# Mutating a nanobody against an FAD-dependent oxidoreductase

The target is an FAD-dependent oxidoreductase from Propionibacteriaceae.

Target sequence: MTSKHFEAIIIGGGQAGLATAYYLLRAGVDTLVLDDQEDAGGAWRHVWPSMTLFSTAEFSSLPGKPMPAYEGFPPSDHVIDYLADYEQRYRIPVERPVHVDRVERVDGGYRLHAGDRSWTAPHVVAATGT

Starting nanobody: DVQLVESGGGLVQPGGSLRLSCAASESIFELNVLAWYRQGPGEQRELVAVIISESLPLYADSVKGRFTISRDNAKNMVYLLMSNLRPEDTAVYYCNRIGEIPWGQGTQVTVSS

Predicted structure:
Amino acid sequence: MTSKHFEAIIIGGGQAGLATAYYLLRAGVDTLVLDDQEDAGGAWRHVWPSMTLFSTAEFSSLPGKPMPAYEGFPPSDHVIDYLADYEQRYRIPVERPVHVDRVERVDGGYRLHAGDRSWTAPHVVAATGT
Amino acid sequence: DVQLVESGGGLVQPGGSLRLSCAASESIFELNVLAWYRQGPGEQRELVAVIISESLPLYADSVKGRFTISRDNAKNMVYLLMSNLRPEDTAVYYCNRIGEIPWGQGTQVTVSS
């Protein structure tokens, strides 16, 4: 099997991707997240060790699950752990590592490529940031 | 980068309606997810509505059935039609591509009798 079909495919497994997946799954949309990182945590895996959120944990939550309490501003590893737990809590289907290298428009949607692997979906979300 | 500018906020009575607009400075990449967020006084910013394509809107439970998000990629516009407004809808509303920072100025919506 060289191609799999989903209703929606999200490119990126960071905060934006997981929030989008949460809402899609609640709406009953057959959803897959493709993330190019080895593990959960998104962009936070690559920030300076001293970097923290500019908000307390109680104000930094994704939908459905509050970020665990932290005294002061959360560091990157607190955020990474939270995102990993979020994936598990909501059973978000994530395929990792997958580096999507081409997206082509096809009849009825899109085809995504990562080397010899491919997927199709009528809805594709670019949640990689920058 | 594309800049997104919110407008259309104002003072409205409970039960009223407003239409918020979000203008992009240049073409919006069609795979980018556009969203409306809001932040009330002393509250965290919350996702209100998401529009993945012209045909797939998603809503937070608190606004479902009252708010309608739409996008017009040809005009570089995203809209939020808010109906049956309640005092708890009072907030600064922000438009952004989902997951993007920084935030714009937002547009203030105040619902009071």

All structures here are computer models, and every effect on binding is predicted from them rather than measured.

## Candidate 1: L56->V

The starting nanobody is the first template, the design that mutations are made on and compared with. It has no reliable placement on the target, so the contacts of its CDR2 residue L56 are unknown. Shortening this leucine to valine reduces predicted binding. The variant cannot be placed either, leaving no structural explanation.

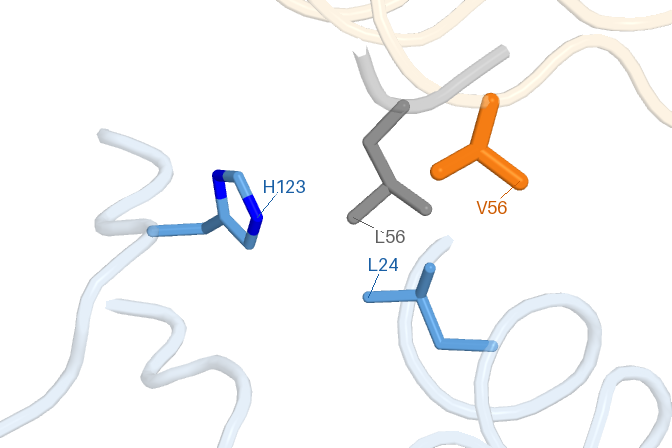
Binder mutation L56->V near target L24 and H123, with the old side chain gray, the new one orange and target residues blue. Throughout, dashed lines are the polar contacts of just the one model drawn; the discussion ignores those that don't recur across predictions.

## Candidate 2: L31->Q + S55->T + L56->I + I98->G

These mutations span all three binder loops, at positions with no assignable contacts. The calculation disfavors the set, and the binding mode stays uncertain. Losing hydrophobic side chains at 31 in CDR1 and 98 in CDR3 may remove useful surface, but no single mutation can be blamed.

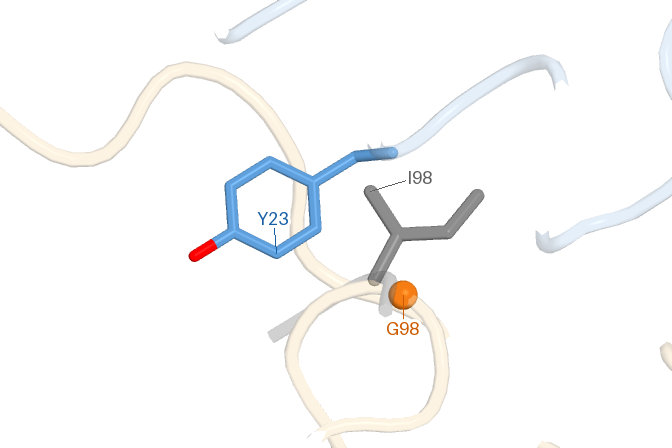
I98->G near target Y23, with the old binder superimposed on the new pose.

## Candidate 3: V33->M

Binder V33 in CDR1, whose partners are also unknown, becomes a longer, more flexible methionine. This is predicted to destabilize the complex. There is still no dependable pose to say why, and the starting sequence remains the template.

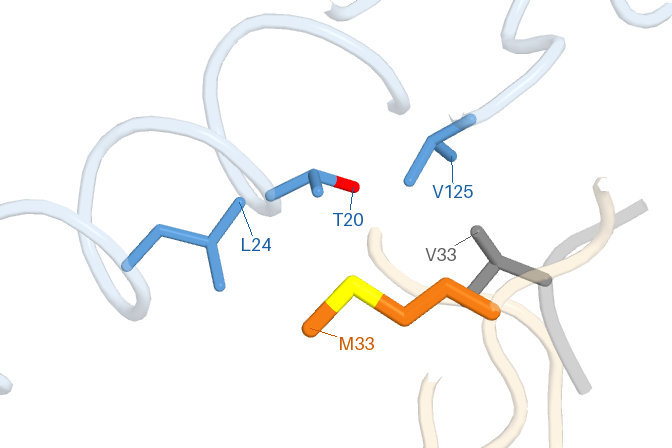
V33->M with target T20, L24 and V125.

## Candidate 4: S53->D

Binder S53 in CDR2, with no established contacts, becomes a negatively charged aspartate. Predicted binding is improved, and this candidate becomes the template.

The nanobody now adopts a well-defined pose, with D53 hydrogen bonding to H123 on a target strand. A carboxylate is a good acceptor for a histidine NH, so this bond plausibly helps fix CDR2 in place.

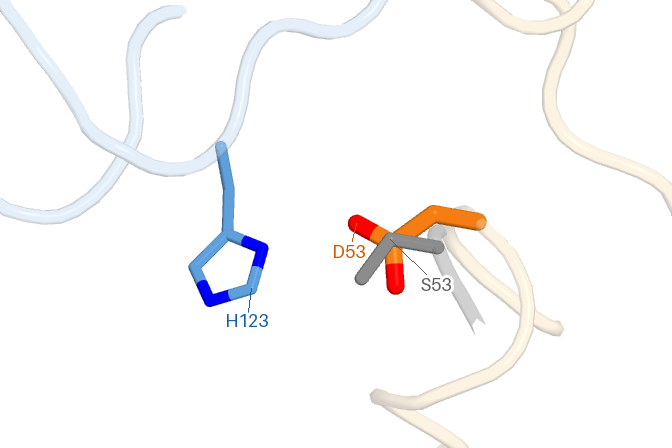
S53->D beside target H123.

## Candidate 5: L31->F + S55->E + G99->I

In the new template, binder L31 rests against target Y110 and V124 and shares a backbone hydrogen bond with target A126. Binder S55 grazes target H123, and G99 in CDR3 just reaches target A16.

The combination is strongly disfavored by the calculation, and the defined pose is lost. All three mutations add bulk and one adds charge, but this candidate alone cannot show which matters.

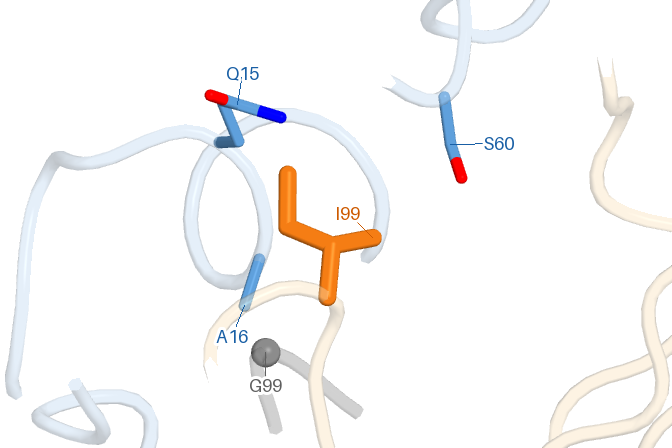
G99->I with target Q15, A16 and S60, the variant overlaid on the template's pose.

## Candidate 6: L58->M + Y59->M + I98->L

Binder L58 lies against Y23 and L24 on a target helix, and binder I98 meets A19 on the same helix. Binder Y59 has no consistent partner.

Predicted binding is greatly reduced, with no reliable placement left. The replacements are all hydrophobic, so side-chain shape may matter along this helix, or Y59 may support the nanobody's own structure.

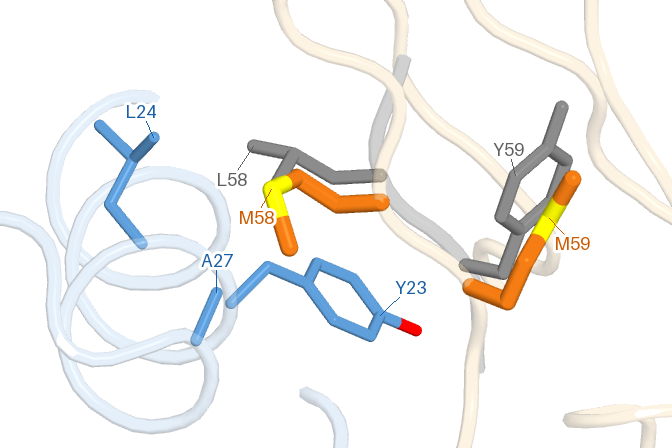
L58->M + Y59->M with target Y23, L24 and A27.

## Candidate 7: S55->E

Binder S55, which only brushes target H123, now becomes glutamate on its own. The mutation is predicted to destabilize the complex severely, and the pose becomes uncertain.

A longer acidic side chain next to binder D53 and E54 may crowd negative charge into the loop. This mutation could account for candidate 5's result, leaving the effects of L31->F and G99->I open.

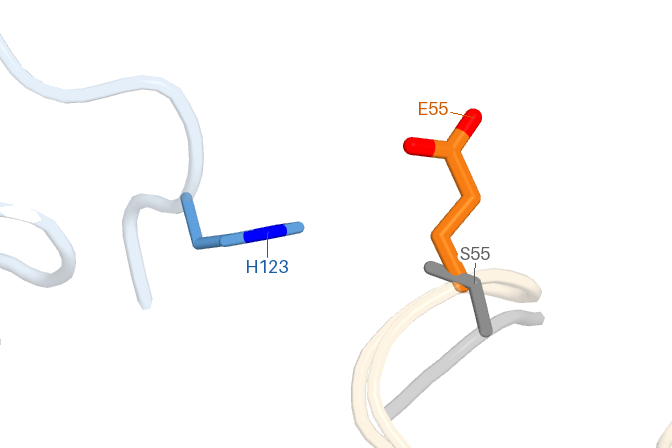
S55->E next to target H123.

## Candidate 8: D53->T

Threonine replaces binder D53, the hydrogen bond partner of target H123. The calculation strongly disfavors it, and the nanobody no longer settles on the target. Like the original serine, threonine offers a short, neutral hydroxyl, which probably cannot stand in for the carboxylate.

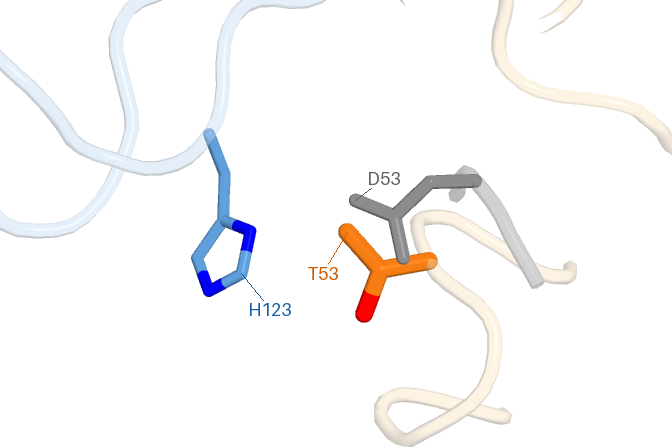
D53->T beside target H123.

## Candidate 9: D53->Q

The same aspartate, bonded to target H123, becomes glutamine. Predicted binding is sharply reduced, and no clear pose emerges. Glutamine can form hydrogen bonds, but it is longer and uncharged. Taken with serine and threonine, this suggests that the position needs aspartate's charge, its reach, or both.

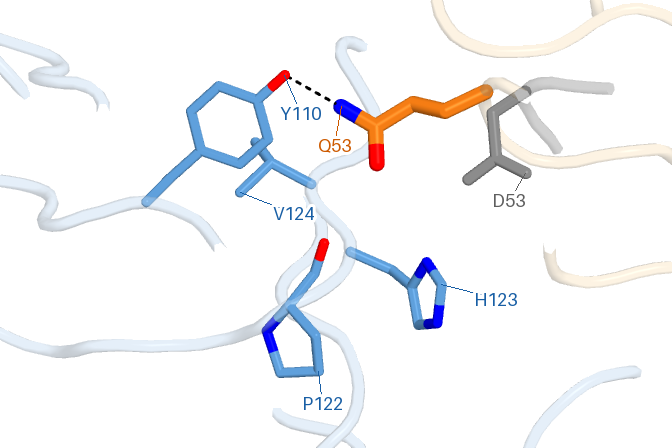
D53->Q with target Y110, P122, H123 and V124.

## Candidate 10: I52->T

Binder I52 in CDR2 contacts both L24 on the target helix and V125 on the target strand. Threonine here is predicted to destabilize the complex greatly, and the placement becomes unreliable.

Threonine keeps the beta branch but is smaller and polar. It likely underfills the space between two hydrophobic target residues while putting a hydroxyl in nonpolar surroundings.

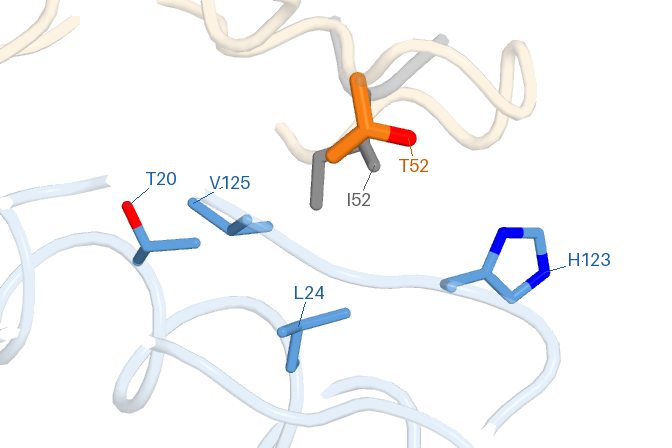
I52->T with target T20, L24, H123 and V125, the variant overlaid on the template's pose.

## Candidate 11: L31->F + V33->L + L56->W + I101->L

Binder L31 contacts target Y110 and V124, while binder V33 and L56 sit against target V125 and H123, respectively. I101 in CDR3 makes no lasting contact.

This set is heavily disfavored by the calculation and yields no trustworthy pose. Enlarging three side chains along one target strand may overfill the interface, although their effects cannot be separated.

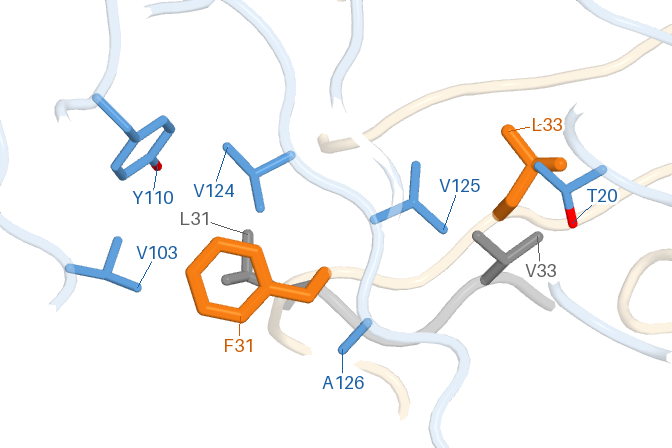
L31->F + V33->L with target T20, V103, Y110, V124, V125 and A126.

## Candidate 12: N32->K + V50->F + Y59->N

Binder N32 in CDR1 and V50 in CDR2 make glancing contact with target A126 and Y23, respectively, and binder Y59 has no regular partner. Predicted binding is much reduced.

With the pose unresolved, the cause is unclear. Phenylalanine may be too large at 50, and both this candidate and candidate 6 remove Y59.

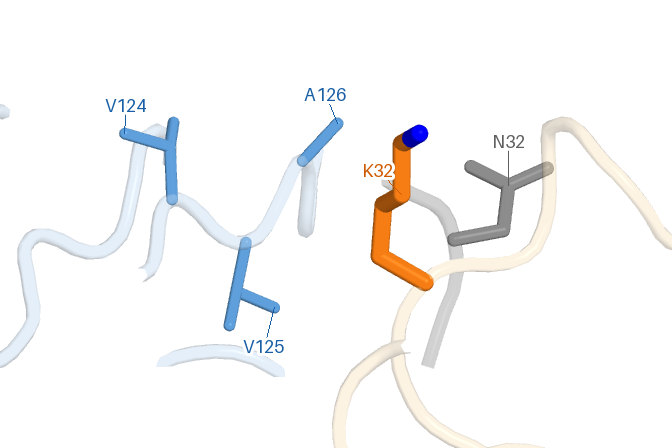
N32->K with target V124, V125 and A126.

## Candidate 13: E30->A + L31->F + S55->H + L56->Y

In CDR1, E30 lightly touches target R105 and Y110, and L31 leans on target Y110 and V124. In CDR2, S55 skims target H123 and L56 presses against it.

Together the mutations are predicted to destabilize the complex strongly, leaving no defined pose. Two new rings near target H123 could crowd it, and alanine removes a negative charge near target R105.

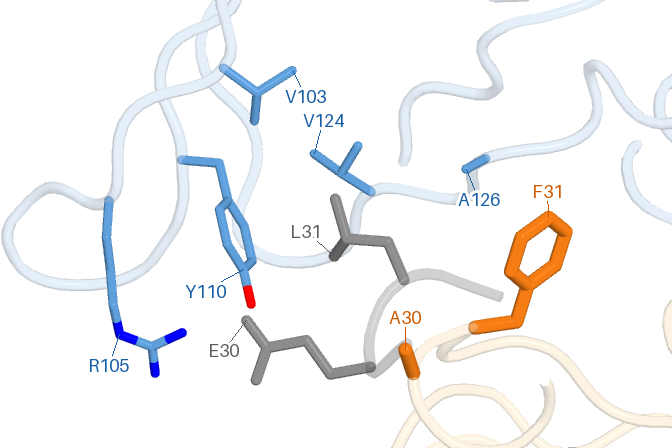
L31->F + E30->A with target V103, R105, Y110, V124 and A126, the variant overlaid on the template's pose.

## Candidate 14: D53->T + L58->T + I98->L

Binder D53 bonds to target H123, binder L58 covers target Y23 and L24, and binder I98 meets target A19. The calculation disfavors this candidate by a wide margin and cannot place it reliably. D53->T does comparable damage alone, so little can be learned about the other two mutations.

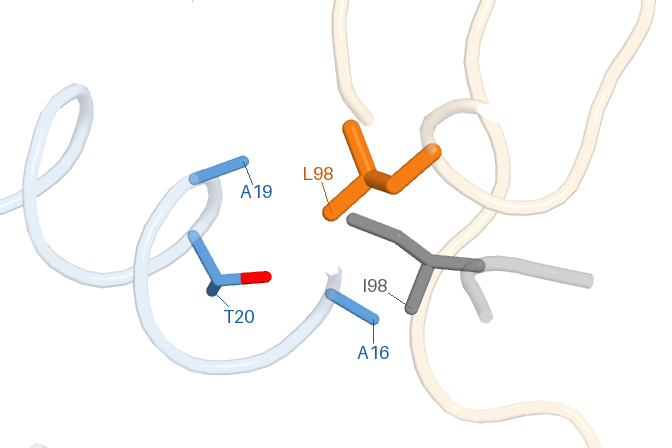
I98->L with target A16, A19 and T20.

## Candidate 15: E30->A + L31->Y + S55->L + I101->V

Binder L31 sits on target Y110 and V124. The other positions are peripheral: binder E30 grazes target R105 and Y110, binder S55 grazes target H123, and binder I101 has no stable contact.

Predicted binding is again greatly reduced, and the pose is lost. Burying a tyrosine hydroxyl at 31 could be costly, but the other mutations may contribute as much.

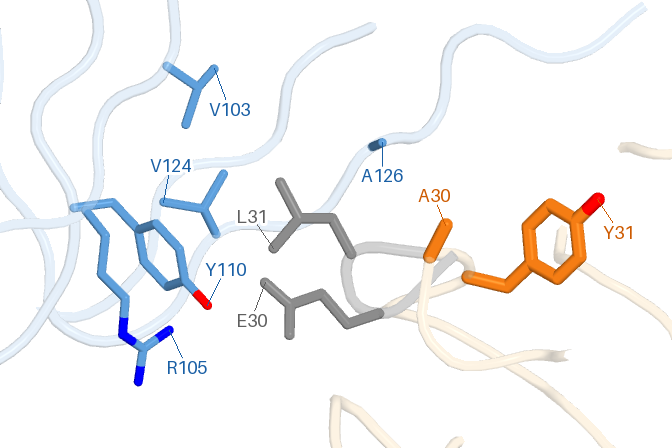
L31->Y + E30->A with target V103, R105, Y110, V124 and A126, the variant overlaid on the template's pose.

## Candidate 16: L31->Y + V33->T + L56->F + G99->P

Binder L31, V33 and L56 cover the target strands at Y110 and H123 through V125, while binder G99 is in marginal contact with target A16. The set is strongly disfavored by the calculation, so candidate 4 remains the template.

No dependable contacts are available to explain this. Possible causes include two new hydroxyls facing hydrophobic surface and a proline restricting the CDR3 backbone.

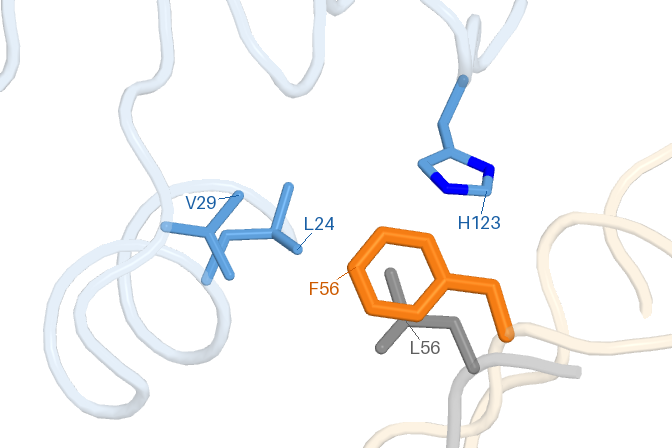
L56->F with target L24, V29 and H123.

## Candidate 17: L31->F + P57->K + I101->P

Binder L31 contacts target Y110 and V124 and makes its backbone hydrogen bond to target A126. Neither P57 in CDR2 nor I101 in CDR3 consistently touches the target. Predicted binding is greatly improved, and all three mutations enter the template.

F31 keeps the backbone bond and both old partners, and its packing extends to target V103, V125 and A126. The larger nonpolar ring seems well suited to this broad hydrophobic patch. Binder I98 also gains contacts with target T20 and Y23.

K57 and P101 make no steady contacts, but removing one proline and adding another could reshape the loops. F31 therefore cannot take sole credit, especially as it also appears in the disfavored candidates 5, 11 and 13. Its companions evidently matter.

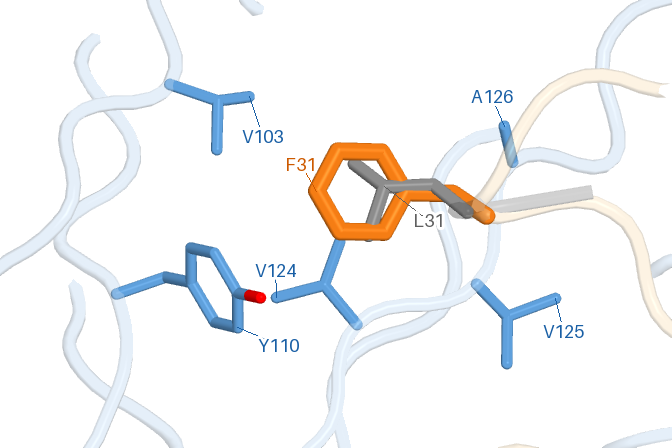
L31->F with target V103, Y110, V124, V125 and A126.

## Candidate 18: N32->E + L58->V + G99->I + E100->G

In this template, binder N32 hydrogen bonds to the backbone of target A126, and binder L58 lies across target Y23, L24 and A27. In CDR3, G99 skims target Q15, A16 and A19, and E100 just reaches target A16. The combination is predicted to stabilize the complex and is carried forward.

I99 now sits against target Q15 and A16, while E32 and G100 have no steady contacts and V58 keeps only target A27. Elsewhere, binder L56 gains target V29, and binder I98 trades target T20 for A16. Better hydrophobic coverage of the helix by CDR3, perhaps eased by a flexible G100, may outweigh the lost contacts, though none of these mutations is tested alone.

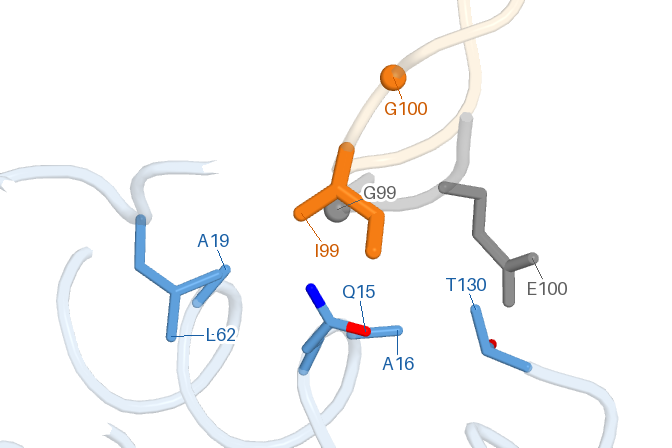
G99->I + E100->G with target Q15, A16, A19, L62 and T130.

## The best design and what this target wants

Candidate 18 is the best design overall, with a confidently modelled interface and much better predicted binding than the start. It carries L31->F + N32->E + S53->D + P57->K + L58->V + G99->I + E100->G + I101->P.

Final sequence: DVQLVESGGGLVQPGGSLRLSCAASESIFEFEVLAWYRQGPGEQRELVAVIIDESLKVYADSVKGRFTISRDNAKNMVYLLMSNLRPEDTAVYYCNRIIGPPWGQGTQVTVSS

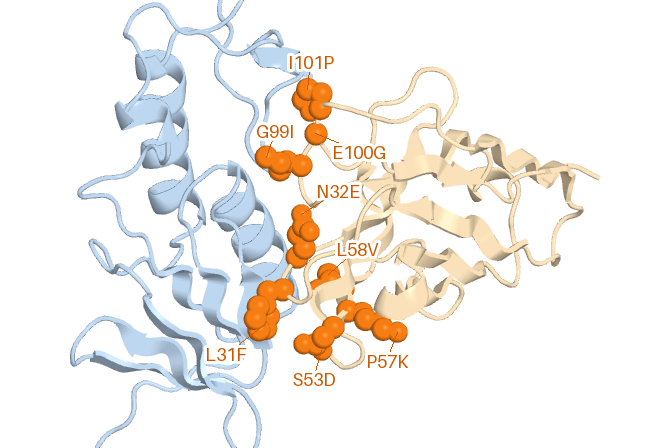
The final complex, with the target pale blue, the binder pale orange and side chains that differ from the start as orange spheres.

The predictions favor a mostly hydrophobic binder surface spanning the target's strands and adjacent helix, with a few well-placed polar bonds. In CDR1, that means phenylalanine at 31 on the patch around target Y110 and V124, with its backbone bonded to target A126. Binder F29 and V33 flank it on target A126 and V125, and binder E30 forms a salt bridge with target R105 and a hydrogen bond to target Y110.

In CDR2, single mutations give the clearest evidence. The predictions favor aspartate at 53 for target H123, hydrophobic isoleucine at 52 for target L24 and V125, and serine over glutamate at 55. Binder L56 adds packing against target L24, V29 and H123.

Along the helix, the favored design uses aliphatic side chains: binder I98 and I99 cover target Q15, A16, A19 and Y23, framework L47 meets target Y23, and binder V58 meets target A27.

The predictions argue against serine, threonine or glutamine at binder position 53, threonine at 52 and glutamate at 55. Aromatics at 56, tyrosine at 31 and replacements for E30 or Y59 appear only in disfavored combinations, so they call for caution on weaker evidence.